# Side-chain changes in a minibinder for a Mesorhizobium DUF4424 protein

The target was a DUF4424 domain-containing protein from an unclassified Mesorhizobium, possibly a single domain of it.

Target sequence: MRLRIMALALVALTGRVLASQVQGVEECRNITSDPERLACYDAIPTSGGEKAPVQLAKSFYNVLARDTYRGINAPRIELHVAFANSTDKPVKALSVLIRIRDAFGDDVLVTEAKMDIDIEPHTQSSATPYFYWEDNEFDPGSAYRRILNPVSSKTAQTDVTVKKILYRDGSVDSY

Starting 77-residue minibinder: QRRYEYEVRAFDRDGELLELLDADSRDEAKAIVEEELRDADPDVTEASMLRLDGNVAVPVLAARKDDDGDLELRELD

Predicted starting complex, target first:
């Protein structure tokens, strides 16, 4: 019991160090000394290991063939997405990295996209929003053509990684 | 190359996509939603309107026909 209480006191001292580790680029920009400003930027943790507090919660594909009776004038593939907002702040937009791999784990599409999506605090969006790729018969290297086989055979391995969050208050977090 | 700014999806009671229509403006898209639910196909019970930006589609209006045949529209943006 007493040893755990002393450990809590030591954790309190390290808490200030942890808070300084979340400093952003804006704090570094305000340093007037060039060597100290450069050292500040060098001390910012890389964002590569941090999870965004807005995450993909659900995804599915919809493959639509040409069907002019329904108004589908080109074949298309849709990736429907829902995101969970674990923050106290309303989300206004996301920047994401979409990575689609075949059954062997090889990349067939890697692309960035921005989605204007409103997500209330502590809620999950619907899966109605989507990214889409239409066939172009004159472009055999199109995204549609590259993803068609793994998507249609249901073997695609899909990752949608949140890279930036725009909140309704105008603030932006990067990951 | 002109891109459409809006897309309307019309669905039946079972959630099956019956029609996909494009529009150049929000007002045109909303008029299409109302026409699809009111008069175009008695099987249409639900519609959504999405804003298109590049290869991204985000819903901006949901619409349905209630059991009395009245239209219910909800702006989402």
């Amino acid at each position: 019991m007493r040893l755990r209480i002393m450990a809590l006191a030591l954790v309190a001292l390290t808490g200030r160090v942890l808070a300084s580790q979340v400093q952003g680029v804006e704090e570094c920009r305000n340093i007037t000394s060039d060597p100290e400003r450069l050292a500040c930027y060098d001390a910012i943790p890389t964002s590569g290991g941090e999870k965004a507090p807005v995450q993909l919660a659900k995804s599915f594909y919809n493959v639509l063939a040409r069907d002019t009776y329904r108004g589908i004038n080109a074949p298309r593939i849709e990736l429907h997405v829902a995101f969970a907002n674990s923050t106290d702040k309303p989300v206004k937009a996301l920047s994401v990295l979409i990575r689609i791999r075949d059954a062997f784990g090889d990349d067939v599409l890697v692309t960035e996209a921005k989605m204007d999506i409103d997500i209330e605090p502590h809620t999950q969006s619907s899966a109605t929003p989507y990214f889409y790729w239409e066939d172009n018969e004159f472009d055999p290297g199109s995204a549609y053509r590259r993803i068609l086989n793994p998507v249609s055979s249901k073997t695609a391995q899909t990752d949608v990684t949140v890279k930036k969050i725009l909140y309704r208050d105008g603030s932006v977090d990067s990951y | 190359q002109r891109r459409y700014e809006y897309e309307v999806r019309a669905f039946d009671r079972d959630g099956e996509l019956l029609e996909l229509l494009d529009a150049d403006s929000r007002d045109e898209a909303k008029a299409i939603v109302e026409e699809e639910l009111r008069d175009a196909d008695p099987d249409v019970t639900e519609a959504s309107m999405l804003r298109l930006d590049g290869n991204v589609a985000v819903p901006v209006l949901a619409a349905r026909k209630d059991d009395d045949g009245d239209l219910e529209l909800r702006e989402l943006d």

The site lay mostly on target strands, which carried the charged Arg76, Glu78 and Asp116, the nonpolar Met115 and the aromatic run of Tyr130, Phe131 and Tyr132. Helical Arg70 and the loop residues Gly71, Ile72, Thr128 and Pro129 bordered them.

At the start, the binder's first strand presented Glu7 and Arg9 to the target's Arg76, Glu78 and Tyr130. Its second strand met target Arg70 and Ile72, while its fourth strand and the preceding loop paired with the backbone of the aromatic run.

All structures and binding effects here were computed, and none was measured. Each step mutated the parent sequence, meaning the best binder so far, and was compared with it.

## 1. Positions 20 and 56

With threonine in place of Leu20 and glycine in place of Val56, computed binding went down sharply. Leu20, on the binder's second strand, had made a backbone hydrogen bond to target Arg70 and rested against Ile72. Val56, on the fourth strand, had lain against the target's Met115 and Phe131. The variant could not be placed reliably. Shrinking both side chains probably removed useful nonpolar surface, although their effects could not be separated. The parent sequence was kept.

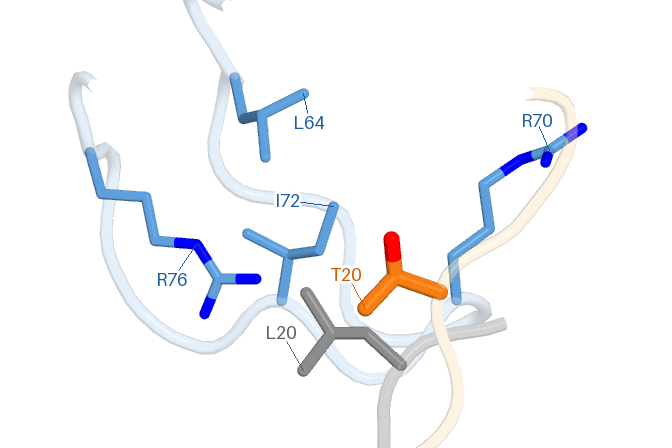
Threonine in place of Leu20 near target Arg70 and Ile72, with the old side chain gray, the new one orange and target residues blue. Only one of the repeated predictions is pictured each time, with dashes for its possible hydrogen bonds; some don't hold up in repeat predictions, and the text doesn't count them.

## 2. Positions 9 and 50

Valine in place of Arg9, together with serine in place of Leu50, was predicted to weaken binding greatly. Arg9 had formed a salt bridge with target Glu78 and both hydrogen-bonded to and leaned on Tyr130. Leu50, on the binder's third strand, had touched the same tyrosine. No dependable complex emerged, perhaps because the shorter side chains could neither cover that ring nor pair with the glutamate. Both mutations were dropped.

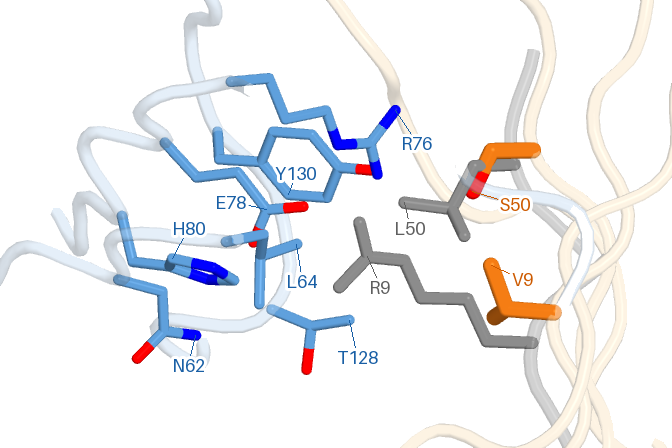
Valine in place of Arg9 and serine in place of Leu50, with target Arg76, Glu78 and Tyr130.

## 3. Positions 9 and 56

A variant with glutamate in place of Arg9 and serine in place of Val56 was inferior by the score. Glu9 bridged to target Arg76 and kept the hydrogen bond to Tyr130, but it no longer lay against that ring and faced the like charge of Glu78. Ser56 still touched target Met115 and Phe131 and added a hydrogen bond to the backbone of Lys114. Binder Val58 lost contact with target Asp116. The new polar bonds apparently did not repay the lost ones and the reduced packing, and neither mutation was retained.

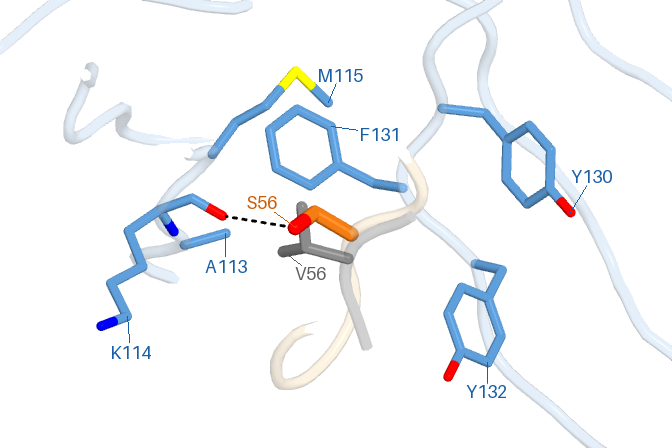
Serine in place of Val56 beside target Lys114, Met115 and Phe131.

## 4. Position 20

Phenylalanine in place of Leu20 lowered computed binding. The backbone bond to target Arg70 and the contact with Ile72 persisted, and the ring also reached Gly71 and Arg76. These wider contacts did not explain the decline, though a rigid ring may have fitted the space poorly. Leucine stayed.

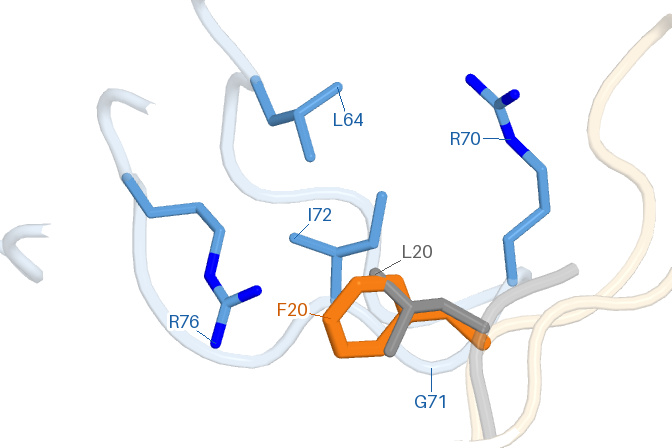
Phenylalanine in place of Leu20 among target Arg70, Gly71, Ile72 and Arg76.

## 5. Positions 20 and 45

With methionine in place of Leu20 and valine in place of Thr45, computed binding went up. Met20 made the same contacts with target Arg70 and Ile72 as leucine had. Position 45, on the binder's third strand, had no lasting target contact before or after. Flexible methionine might have settled better against Ile72, or valine might have favored the strand, but the contacts did not decide between them. Both mutations entered the parent sequence.

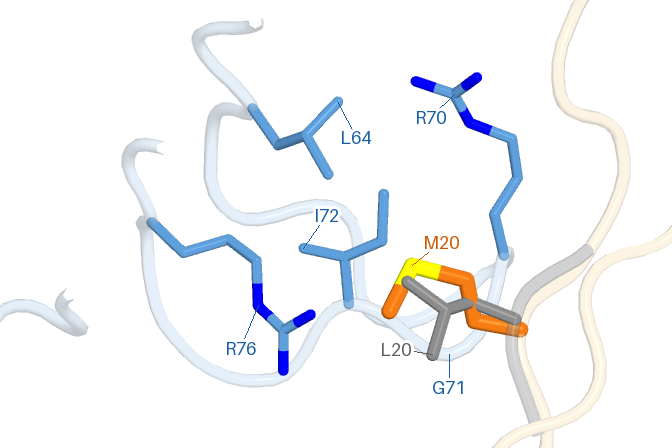
Methionine in place of Leu20 near target Arg70 and Ile72.

## 6. Positions 54 and 57

Tyrosine in place of Gly54, combined with isoleucine in place of Ala57, proved far inferior by the score. The binder's loop residue Gly54 had hydrogen-bonded through its backbone to target Tyr132. Ala57 had paired with the backbone of target Tyr130 and sat against that residue. The variant had no trustworthy binding pose. Either larger side chain could have crowded this close backbone approach, and losing glycine could have strained the loop. The pair was discarded.

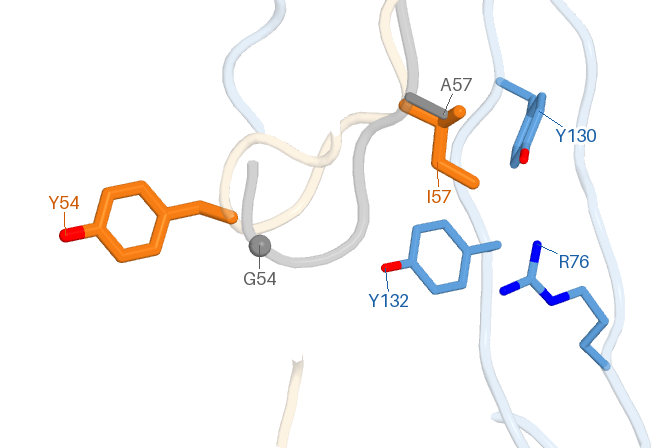
Isoleucine in place of Ala57 and tyrosine in place of Gly54, overlaid on the earlier design's pose beside target Arg76, Tyr130 and Tyr132.

## 7. Positions 20 and 56

Computed binding fell steeply with aspartate in place of Met20 and methionine in place of Val56. Asp20 kept the contacts with target Arg70 and Ile72 and gained a salt bridge to Arg76, but came close to the negative Glu78. Met56 added target Asp116 to valine's contacts. Elsewhere, binder Arg9 lost its hydrogen bond to target Tyr130, while binder Arg2 reached Tyr130 and Tyr132 and approached the positive Arg76. A disturbed charge network was one plausible cause, and extra bulk at position 56 was another. The parent sequence stood.

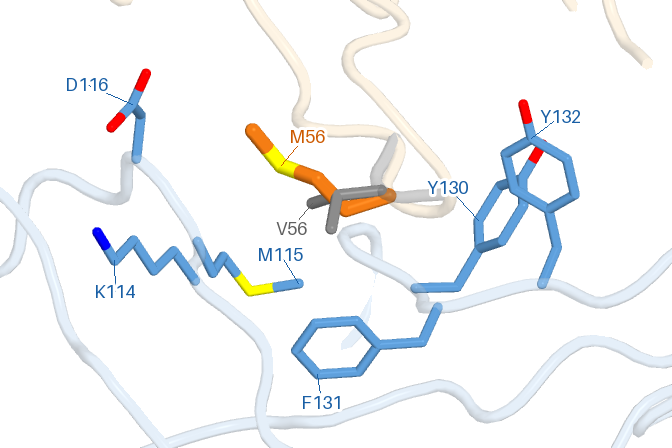
Methionine in place of Val56 against target Met115, Asp116 and Phe131.

## 8. Position 7

Isoleucine in place of Glu7 was predicted to weaken binding substantially. Glutamate had supplied a salt bridge to target Arg76 and a hydrogen bond to Tyr130, neither of which a hydrocarbon side chain can make. The binder shifted, and Ile7 ended up against target Phe60. Hydrogen bonds from binder Leu17 to target Arg70 and from binder Asn55 to target Tyr132 were also lost. This suggested that Glu7 helped position the whole interface, and it was kept.

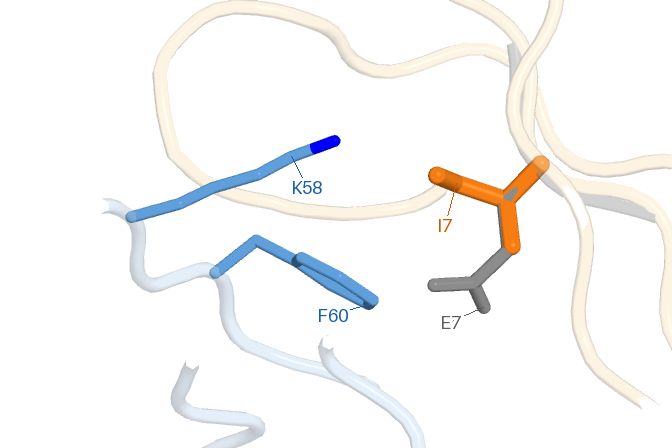
Isoleucine in place of Glu7 near target Lys58 and Phe60, with the old binder overlaid on the new pose.

## 9. Position 59

Glutamate in place of Pro59 left computed binding about level. Proline, on the binder's fourth strand, had touched target Thr128 and Pro129, whereas glutamate touched only Thr128. The contact with Pro129 therefore seemed dispensable. With no clear gain, the mutation was not carried forward.

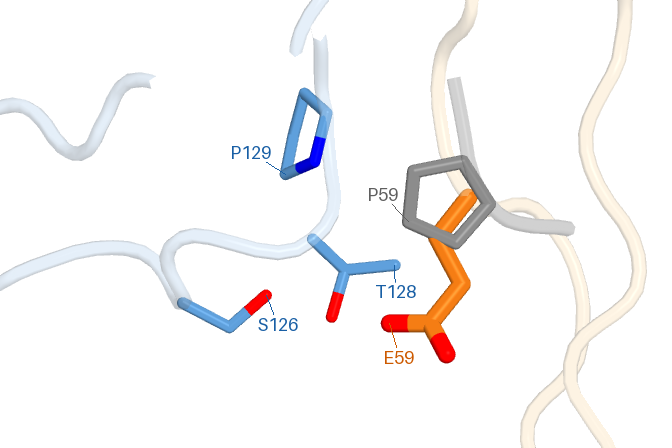
Glutamate in place of Pro59 beside target Thr128 and Pro129.

## 10. Position 9

With asparagine in place of Arg9, the design was inferior by the score. The short, neutral side chain held no steady contact, giving up arginine's interactions with target Glu78 and Tyr130. These evidently outweighed any repulsion between Arg9 and target Arg76, a reading consistent with the valine and glutamate variants. Arginine remained.

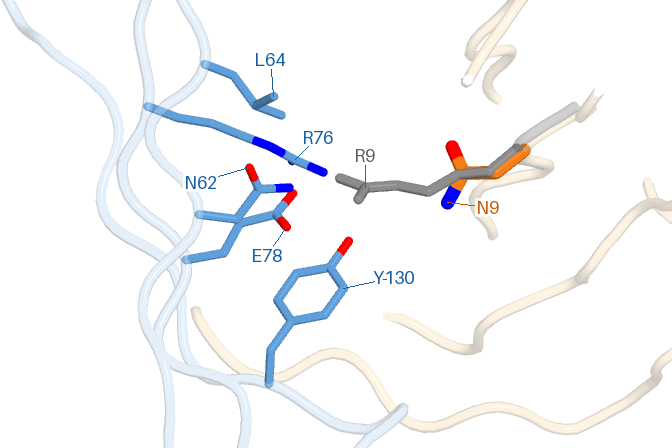
Asparagine in place of Arg9 with target Arg76, Glu78 and Tyr130.

## 11. Position 57

Asparagine in place of Ala57 sent computed binding far down. Alanine had fitted against target Tyr130 while their backbones paired, and the variant could not be docked with confidence. Because this mutation stood alone, it showed that position 57 was sensitive by itself. Together with the isoleucine variant, it suggested little room beyond a methyl group. Alanine was retained.

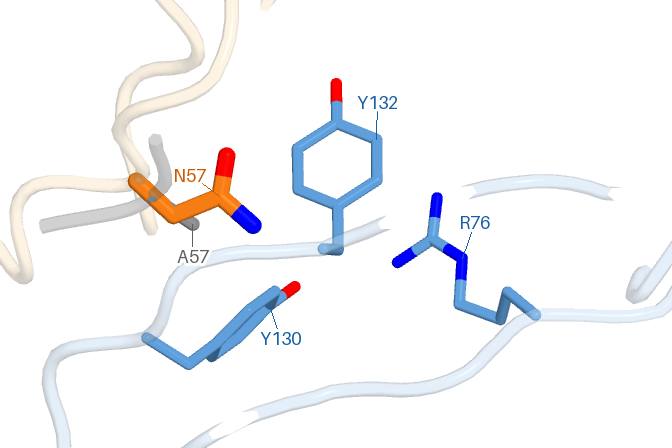
Asparagine in place of Ala57, overlaid on the earlier design's pose near target Arg76, Tyr130 and Tyr132.

## 12. Positions 20 and 55

Arginine in place of Met20, along with glycine in place of Asn55, was predicted to weaken binding. Arg20 preserved the backbone bond to target Arg70 but left Ile72 and brought positive charge near Arg76. Gly55 still paired with the backbone of target Tyr132, without asparagine's additional hydrogen bond. Binder Gly54 also lost its bond to that tyrosine, although binder Ala57 gained a contact with it. Repulsion, lost packing or a looser loop could each have contributed. Neither mutation was kept.

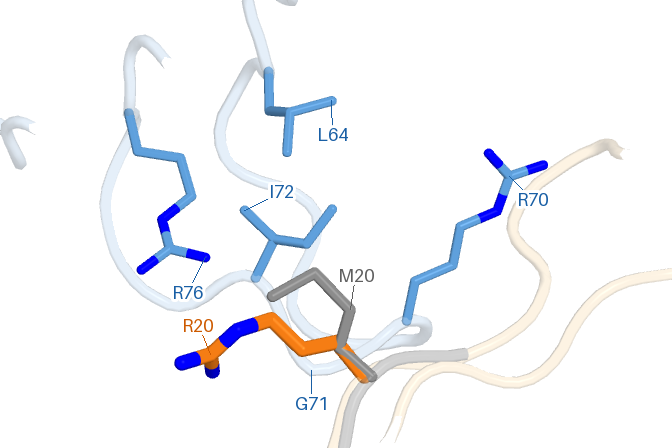
Arginine in place of Met20 near target Arg70, Ile72 and Arg76.

## 13. Position 22

Tyrosine in place of Asp22 was superior by the score. Aspartate, on the binder's second strand, had made no persistent target contact, and tyrosine only grazed target Gly71 and Arg76. Such light contact explained little, though tyrosine's greater preference for strands may have helped. Tyr22 joined the parent sequence.

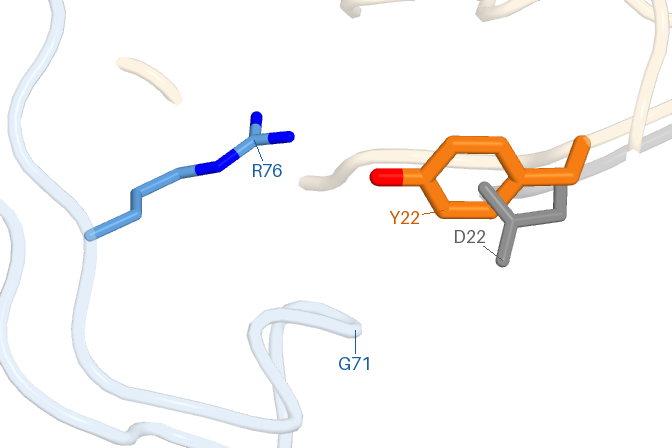
Tyrosine in place of Asp22 near target Gly71 and Arg76.

## 14. Positions 50 and 53

Phenylalanine in place of Leu50, with arginine in place of Asp53, was predicted to strengthen binding. Phe50 maintained the contact with target Tyr130 and extended to Thr128. Asp53, on the same binder strand, had sat near the like charge of target Asp116, whereas Arg53 had no stable partner. Broader packing and relief of repulsion were both plausible, but neither was tested alone. Both mutations were carried forward.

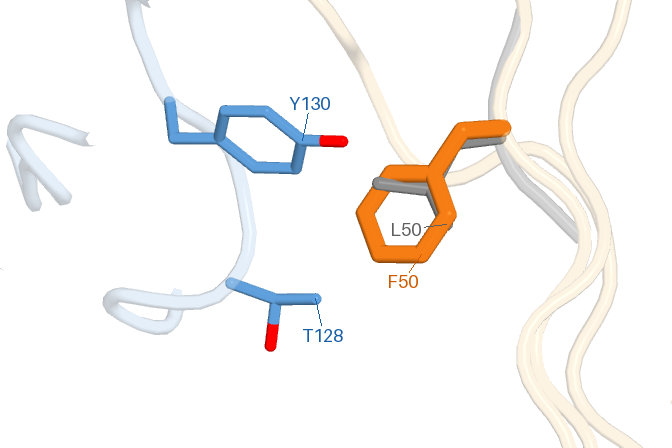
Phenylalanine in place of Leu50 against target Thr128 and Tyr130.

## 15. Position 19

Computed binding was essentially unchanged by phenylalanine in place of Glu19. In the parent sequence, this second-strand glutamate only brushed target Arg70. The ring lay against that arginine, and binder Leu18 gained a backbone hydrogen bond to it. The added contacts brought no evident benefit, so Glu19 stayed.

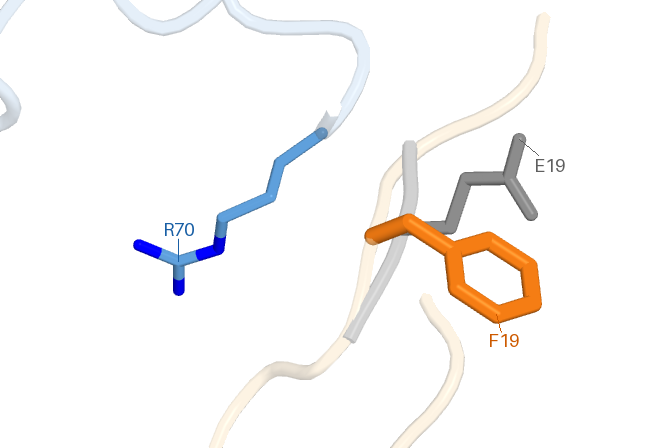
Phenylalanine in place of Glu19 beside target Arg70.

## 16. Position 72

Threonine in place of the binder's Glu72 was about equal by the score. Neither side chain at this fifth-strand position engaged the target steadily, which fitted the neutral result. Binder Glu19 came into closer contact with target Arg70, to no clear effect. The mutation was not adopted.

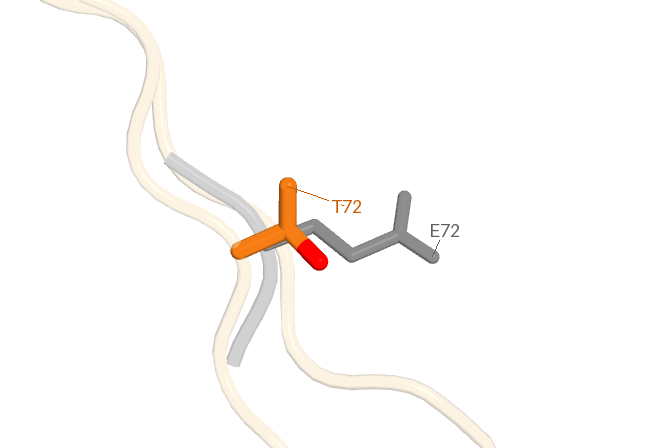
Threonine in place of binder Glu72, with no target residue close enough to be drawn.

## The resulting design

The best design came from step 14 and carried Met20, Tyr22, Val45, Phe50 and Arg53. It was far superior to the start by the score, and its interface was predicted with confidence.

Final sequence: QRRYEYEVRAFDRDGELLEMLYADSRDEAKAIVEEELRDADPDVVEASMFRLRGNVAVPVLAARKDDDGDLELRELD

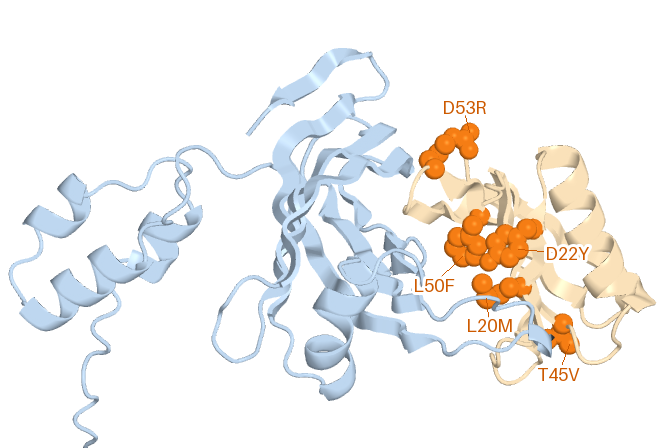
The whole final complex, with the target pale blue, the binder pale orange and side chains that differ from the start as orange spheres.

## What the predictions favored

The predictions favored a binder that matched the target's neighboring Arg76 and Glu78 with Glu7 and Arg9, both also hydrogen-bonded to target Tyr130. They favored close backbone contact with target Tyr130 and Tyr132, made with a small alanine at position 57 and the Gly54 and Asn55 loop.

Around this core, the better designs used nonpolar side chains: methionine at 20 against target Ile72, valine at 56 against Met115 and Phe131, and phenylalanine at 50 against Thr128 and Tyr130. Evidence for these came from paired mutations, as it did for removing the negative charge at 53 near target Asp116. Tyrosine at 22 helped on its own, while binder positions 19, 59 and 72 tolerated the changes tried.

The predictions argued against neutralizing position 7 or 9, enlarging position 57 and putting phenylalanine at 20. Less directly, they disfavored a charge at 20 and replacement of Gly54, Asn55 or Val56. Extra contacts alone did not reliably raise computed binding.